The surface covered by this binder was largely β-sheet, with exposed strand edges, a patch of aromatic and aliphatic side chains, and a short helix. It belongs to the GRAM domain of human TBC1 domain family member 9.

Target sequence: VKFHRLFGMPEEEKLVNYYSCSYWKGKVPRQGWMYLSINHLCFYSFLMGREAKLVIRWVDITQLEKNA

The starting design, a 93-residue minibinder, met that surface with two strands and three helices.

Starting sequence: SKALKKFVKKNGGVVLAFNIPKKGGKKDGIFFDDAFKTEKDIKVFKKDIKIIFMFMAKAKGKKPSKKEQKEIDEFADDVFDDLLKAIKKKKSQ

Backbone model:
Amino acid sequence: VKFHRLFGMPEEEKLVNYYSCSYWKGKVPRQGWMYLSINHLCFYSFLMGREAKLVIRWVDITQLEKNA
Amino acid sequence: SKALKKFVKKNGGVVLAFNIPKKGGKKDGIFFDDAFKTEKDIKVFKKDIKIIFMFMAKAKGKKPSKKEQKEIDEFADDVFDDLLKAIKKKKSQ
């Protein structure tokens, strides 16, 4: 699976699932893919020659809520 | 953000917001509307929502209490309901 190579993850970081989504930080969305793994929440986008990678450890997330 | 809330209100779907204190305490949002075509897809996502809470708790060395698990189940149900509404709205257009 491309997840491990894409994010430089060891094989032990098992991928649970992935979803098409848009990432919103401020006013401009970035269309891409969310990857759900055992220790990380990851996001990847590659549009118009611009790459965005986000890797967040579950331990660093304090709250998950609906409707930001 | 106001832009995200306006977009969701106009188009339907669900925003999941997460708080990462090390990034200045602001919440980032992930929007899901066209990722799901069927109720089955949403059921899979509902299960994954519960898994996310399990991962967050486990990473901090915790187990959810029975009360916390009920709140997690209710949260997952709320997300499921909102996504189901979004699918039905698109089918009726």
């Amino acid at each position: 699976v491309k997840f491990h190579r894409l994010f430089g993850m060891p094989e032990e970081e098992k991928l649970v699932n992935y979803y098409s989504c848009s990432y919103w930080k401020g006013k401009v969305p970035r269309q891409g893919w969310m990857y759900l793994s055992i220790n990380h929440l990851c996001f990847y986008s590659f549009l118009m020659g611009r790459e965005a990678k986000l890797v967040i450890r579950w331990v660093d997330i304090t709250q998950l809520e609906k409707n930001a | 953000s106001k832009a995200l809330k306006k977009f969701v209100k106009k188009n339907g779907g669900v925003v999941l917001a997460f708080n990462i204190p090390k990034k200045g305490g602001k919440k980032d949002g992930i929007f899901f509307d066209d990722a799901f075509k069927t109720e089955k897809d949403i059921k899979v996502f509902k299960k994954d929502i519960k898994i996310i809470f399990m991962f967050m708790a486990k990473a901090k060395g915790k187990k959810p209490s029975k009360k916390e698990q009920k709140e997690i189940d209710e949260f997952a149900d709320d997300v499921f309901d909102d996504l189901l509404k979004a699918i039905k709205k698109k089918k009726s257009q």

Nothing here was measured in the laboratory; all structures and effects on binding were predicted by computer.

## Variant 1

We begin with S1G, P21D and V79W, which together came out behind in the prediction. On the binder's first strand, Pro21 had rested against target Thr62. Asp21 instead made a backbone hydrogen bond to target Asp60, bringing like charges close. Repulsion may have contributed, though the mutations were not separated. The starting design remained the parent sequence.

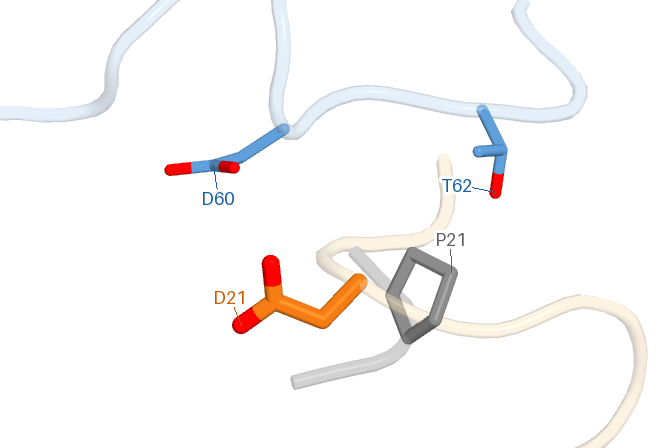
P21D beside target Asp60 and Thr62, with the old side chain gray, the new one orange and target residues blue. Here and below, any dashes link polar atoms that lie close in one sampled model; the discussion ignores those that don't recur across predictions.

## Variant 2

N19Y, F53L and V79I were predicted to be severely damaging and were discarded. Binder Tyr19 added a hydrogen bond to target Glu65, while Leu53 and Ile79 kept their predecessors' partners. Some packing disappeared elsewhere, but the contacts did not explain so large a loss.

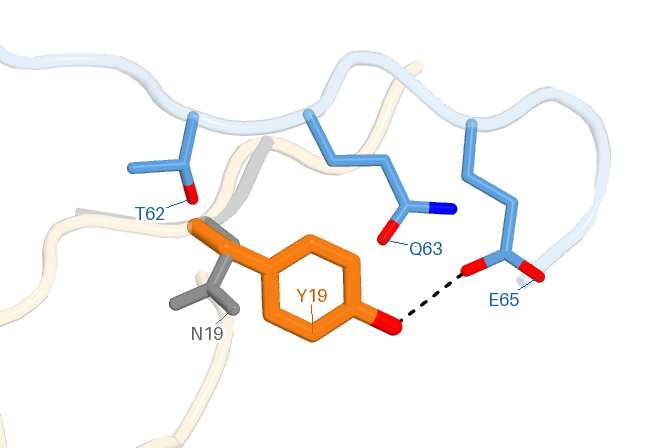
N19Y beside target Thr62, Gln63 and Glu65.

## Variant 3

A17R came out slightly ahead in the prediction and entered the parent sequence. This first-strand residue kept its backbone bond to target Glu65 but left Ala68. Its binder neighbours Val15 and Leu16 gained packing against target Asn67 and Lys66, so the benefit may have been indirect.

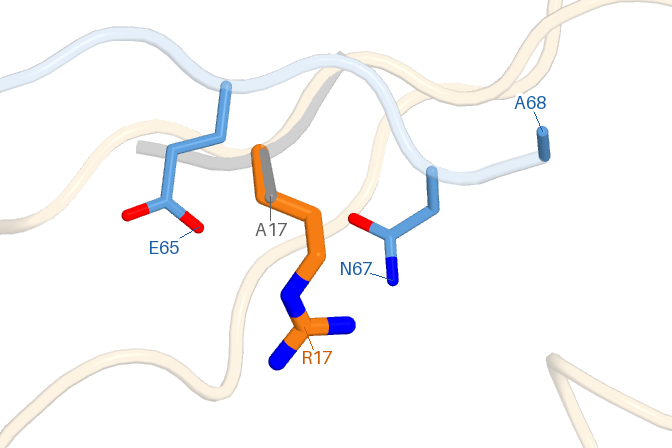
A17R with target Glu65, Asn67 and Ala68.

## Variant 4

G29L, F31V and I52M were predicted to be advantageous and were all carried forward. On the binder's second helix, Met52 retained target Leu36 and Trp58 and also reached Leu64. A longer, flexible side chain plausibly suited that hydrophobic patch, though no single mutation could be credited. Binder positions 29 and 31 actually lost their backbone bonds to target Trp24 and Ser22.

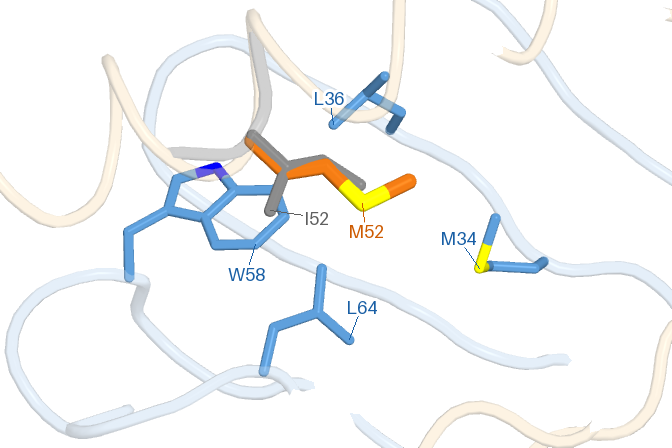
I52M among target Met34, Leu36, Trp58 and Leu64.

## Variant 5

A35P, M52I and F55L were predicted to be tolerated, leaving the parent sequence unchanged. Binder loop position 35 stayed peripheral. Ile52 lost target Leu64, and the smaller Leu55 lost target Val16 and Leu36. Gains elsewhere, including a salt bridge from binder Lys27 to target Glu65, perhaps compensated.

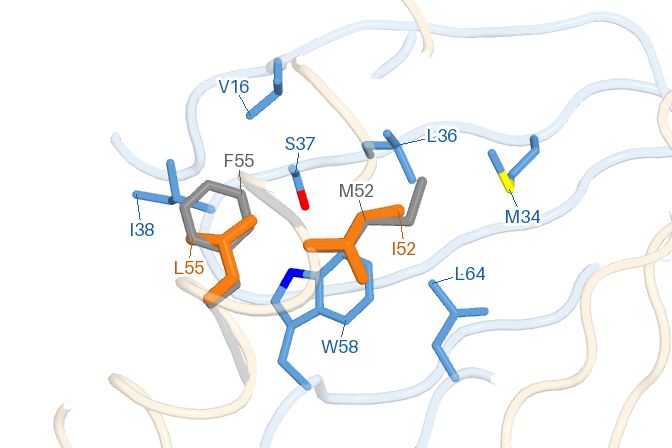
F55L and M52I with target Val16, Leu36, Ile38, Trp58 and Leu64.

## Variant 6

L16D fell behind in the prediction and was dropped. On the binder's first strand, leucine had packed against target Leu64; aspartate hardly engaged anything. Binder Phe18 also lost target Leu41 and Ile61, suggesting that a charge unsettled this nonpolar cluster.

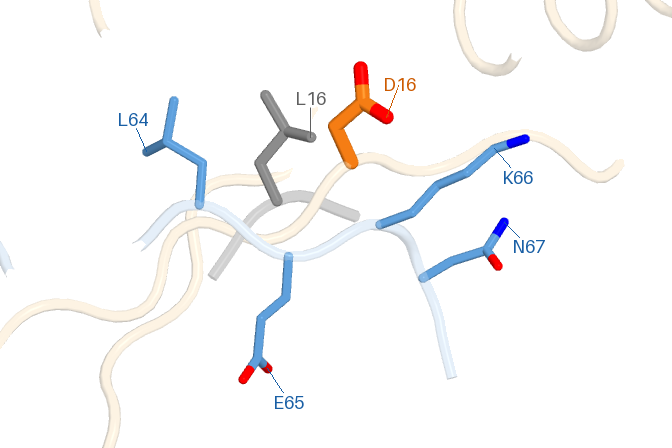
L16D near target Leu64, Glu65, Lys66 and Asn67.

## Variant 7

The prediction rated V31Y as probably damaging, so valine stayed. On the binder's second strand, Val31 had only grazed target Cys21, whereas Tyr31 made a backbone bond to target Ser22. Binder Val79 lost target Lys66, but the contacts offered no clear explanation.

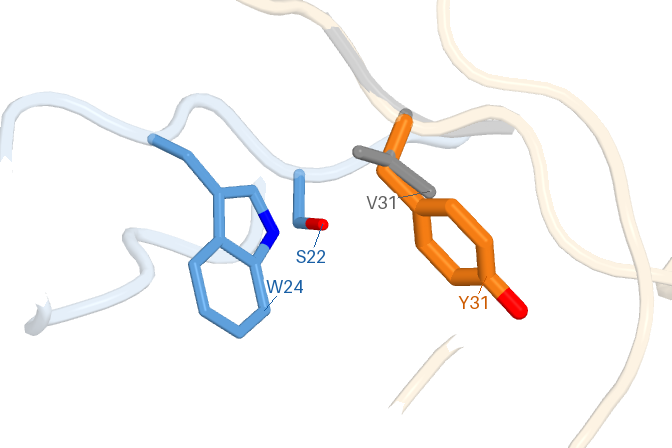
V31Y beside target Ser22 and Trp24.

## Variant 8

P21I was predicted to be slightly advantageous and joined the parent sequence. Proline had simply leaned on target Thr62; isoleucine made backbone bonds with Thr62 and Gln63 and packed against Gln63 and Glu65. The pairing shifted along the strand, with binder Arg17 replacing Val15 opposite target Asn67. Unlike proline, isoleucine has a backbone NH to donate. So did the earlier aspartate, which suggests that an uncharged, strand-favoring side chain also mattered.

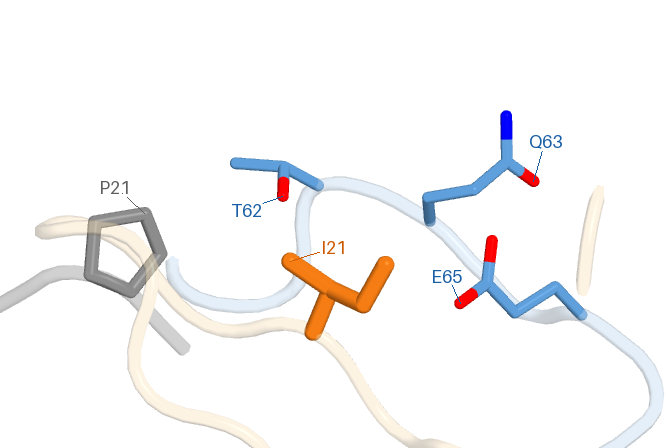
P21I with target Thr62, Gln63 and Glu65, the old binder laid onto the new pose.

## Variant 9

Together, F53G, M56V and A59R came out behind in the prediction and were set aside. All lay on the binder's second helix. Gly53 and Val56 gave up packing against target Leu64, and Arg59 kept target Val59 but lost Trp58. Thinning this hydrophobic face was the likely cost.

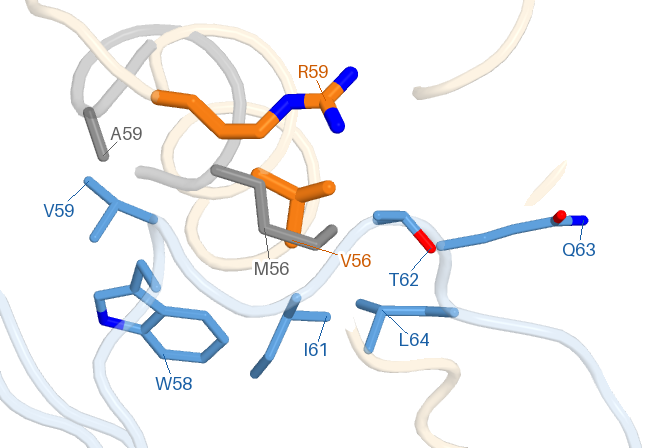
M56V and A59R facing target Trp58, Val59, Ile61 and Leu64.

## Variant 10

F7L left the prediction about level and was not kept. Binder position 7 lost target Trp24, as did Ala3 and Leu4 on the same helix. These first-helix contacts therefore seemed dispensable.

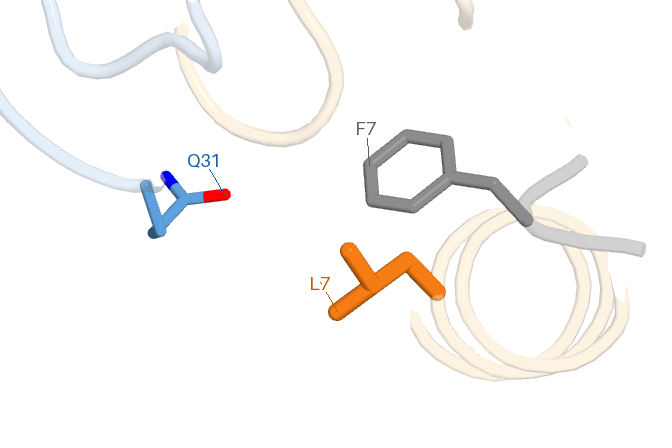
F7L near target Gln31, the old binder laid onto the new pose.

## Variant 11

A3K, V31F and K60N were predicted to be tolerated, but were not adopted. Binder Lys3 only brushed target Trp24, and Phe31 shifted its packing from target Trp24 to Ser22 while keeping its backbone bond. Binder Asn60 lost lysine's hydrogen bonds to the backbone of target Trp58 and Ile61, apparently an affordable loss in this combination.

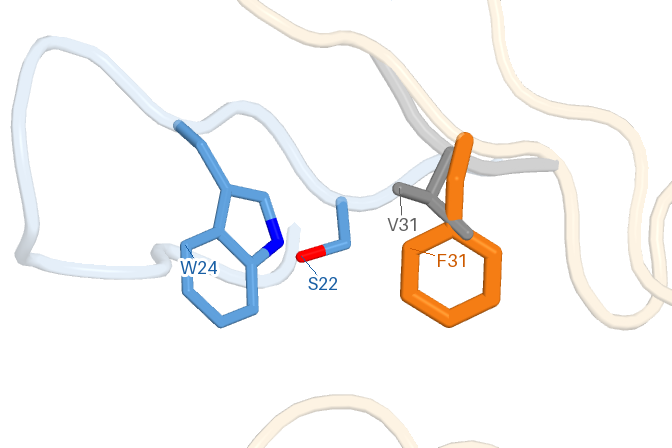
V31F beside target Ser22 and Trp24.

## Variant 12

With L29P, the prediction scarcely moved, and the parent sequence stood. This second-strand position lost target Asn67 but kept its packing and backbone bond with Trp24. Proline can still accept a hydrogen bond through its carbonyl, which may explain the tolerance.

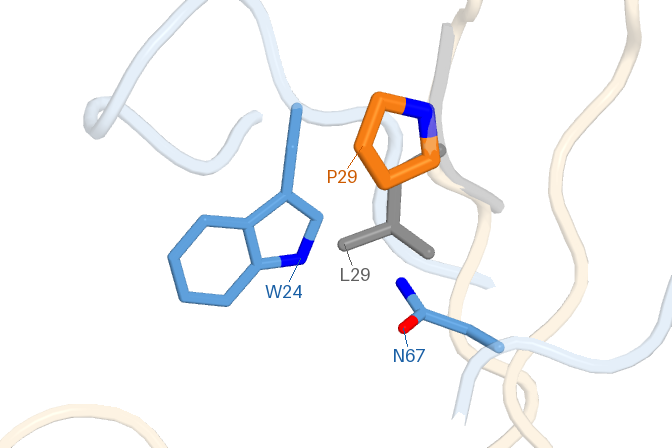
L29P with target Trp24 and Asn67.

## Variant 13

L29V came out slightly ahead in the prediction and was retained. Like proline, valine kept target Trp24 and let go of Asn67, so shedding that contact could hardly explain the gain. Valine's preference for strands may have helped, as might new packing between binder Asp28 and target Leu54.

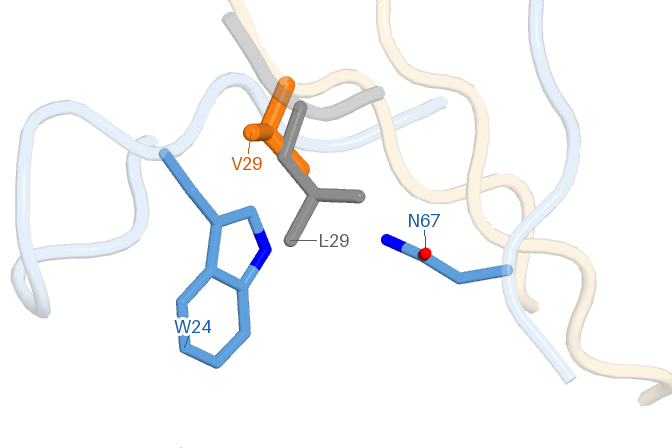
L29V with target Trp24 and Asn67.

## Variant 14

K22R was predicted to be neutral, so lysine remained. Both long, positive side chains lay against target Ile56, presumably through their aliphatic stems. Neighbouring binder Lys23 lost its salt bridge to target Asp60 without an evident penalty.

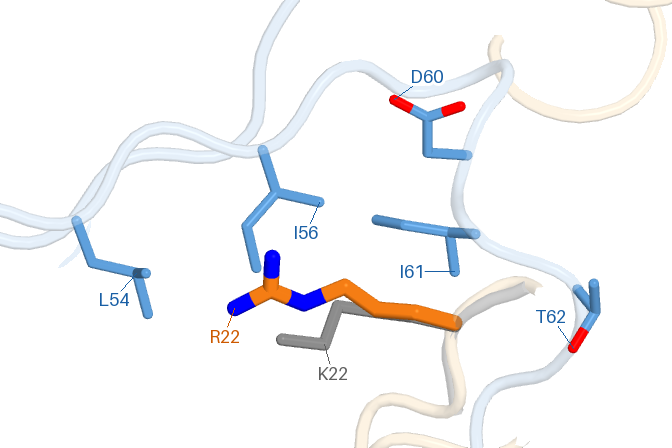
K22R near target Leu54, Ile56 and Asp60.

## Variant 15

R17T, D33Y and F75V slipped slightly behind in the prediction and were dropped. Binder Thr17 preserved the contacts with target Asn67, and loop residue Tyr33 gained packing and a hydrogen bond with target Gln31. On the binder's third helix, however, Val75 lost phenylalanine's packing against target Glu65 and Lys66, perhaps outweighing that gain.

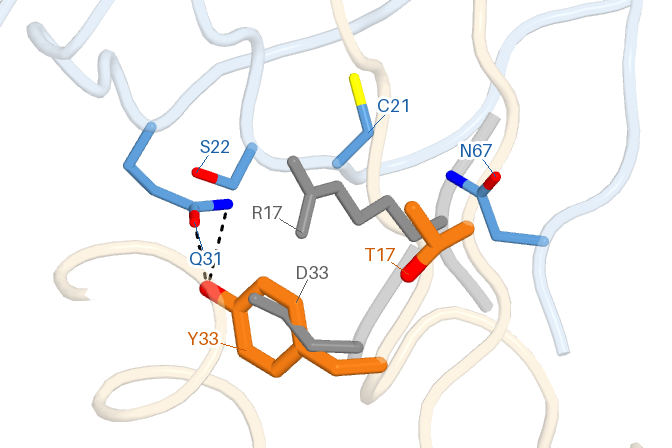
R17T and D33Y with target Cys21, Ser22, Gln31 and Asn67.

## Variant 16

F45I, M52I and D82E were predicted to be damaging and went no further. Binder Ile45 still met target Tyr19, and Glu82 kept the salt bridge to target Lys66, while Ile52 again lost target Leu64. Because M52I had been tolerated in another combination, it could not simply take the blame.

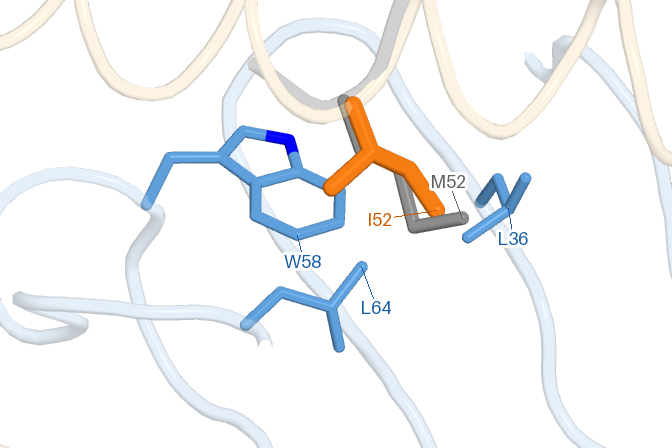
M52I among target Leu36, Trp58 and Leu64.

## Variant 17

F18L, K22R and V29L came out roughly even in the prediction and were not taken up. Binder Leu18 lost packing against target Lys66, Arg22 kept target Ile56, and Leu29 regained target Asn67. Small opposing effects may have cancelled.

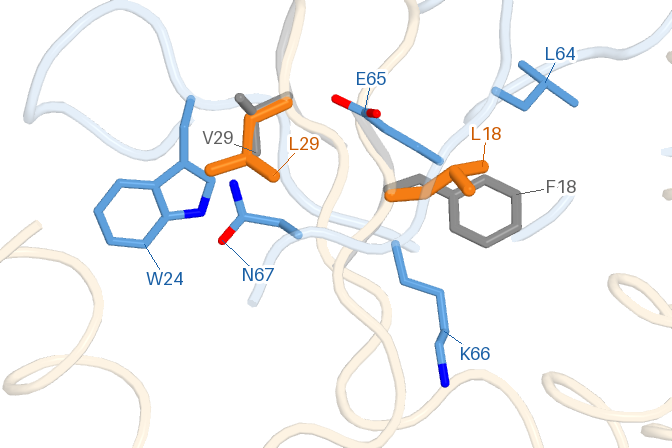
V29L and F18L with target Trp24, Leu64, Lys66 and Asn67.

## The resulting design

The best design was variant 13, carrying A17R, P21I, G29V, F31V and I52M. It came out far ahead of the start in the prediction, with a confidently modelled interface.

Final sequence: SKALKKFVKKNGGVVLRFNIIKKGGKKDVIVFDDAFKTEKDIKVFKKDIKIMFMFMAKAKGKKPSKKEQKEIDEFADDVFDDLLKAIKKKKSQ

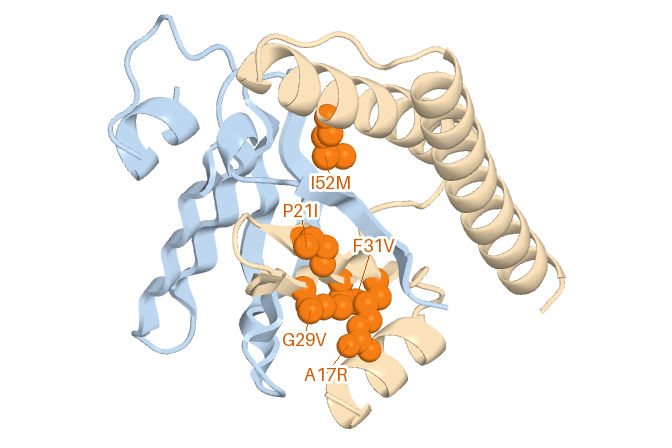
The final complex, with the target pale blue, the binder pale orange and side chains that differ from the start as orange spheres.

## What this target wanted

The predictions favored binder strands paired with two target segments, Thr62 to Asn67 and Ser22 to Trp24. Nonpolar, β-branched residues suited these strands: binder Ile21 and Val29 each brought a slight gain alone. Arginine at binder position 17 also helped slightly, and valine was probably preferable to tyrosine at 31.

They also favored a hydrophobic second helix, with binder Met52, Phe53, Phe55, Met56 and Ala59 covering the patch around target Leu36, Trp58 and Leu64, although that evidence came from combined mutations. Around it, binder Phe32, Phe36, Phe45 and a hydrogen-bonding Asp48 surrounded target Tyr19, while binder Phe75, Val79 and an acidic Asp82 held target Lys66.

The predictions argued against aspartate at binder position 16, and possibly at 21 near target Asp60, and against stripping the helix's nonpolar contacts with target Trp58 and Leu64. An extra hydrogen bond was, by itself, no assurance of better predicted binding.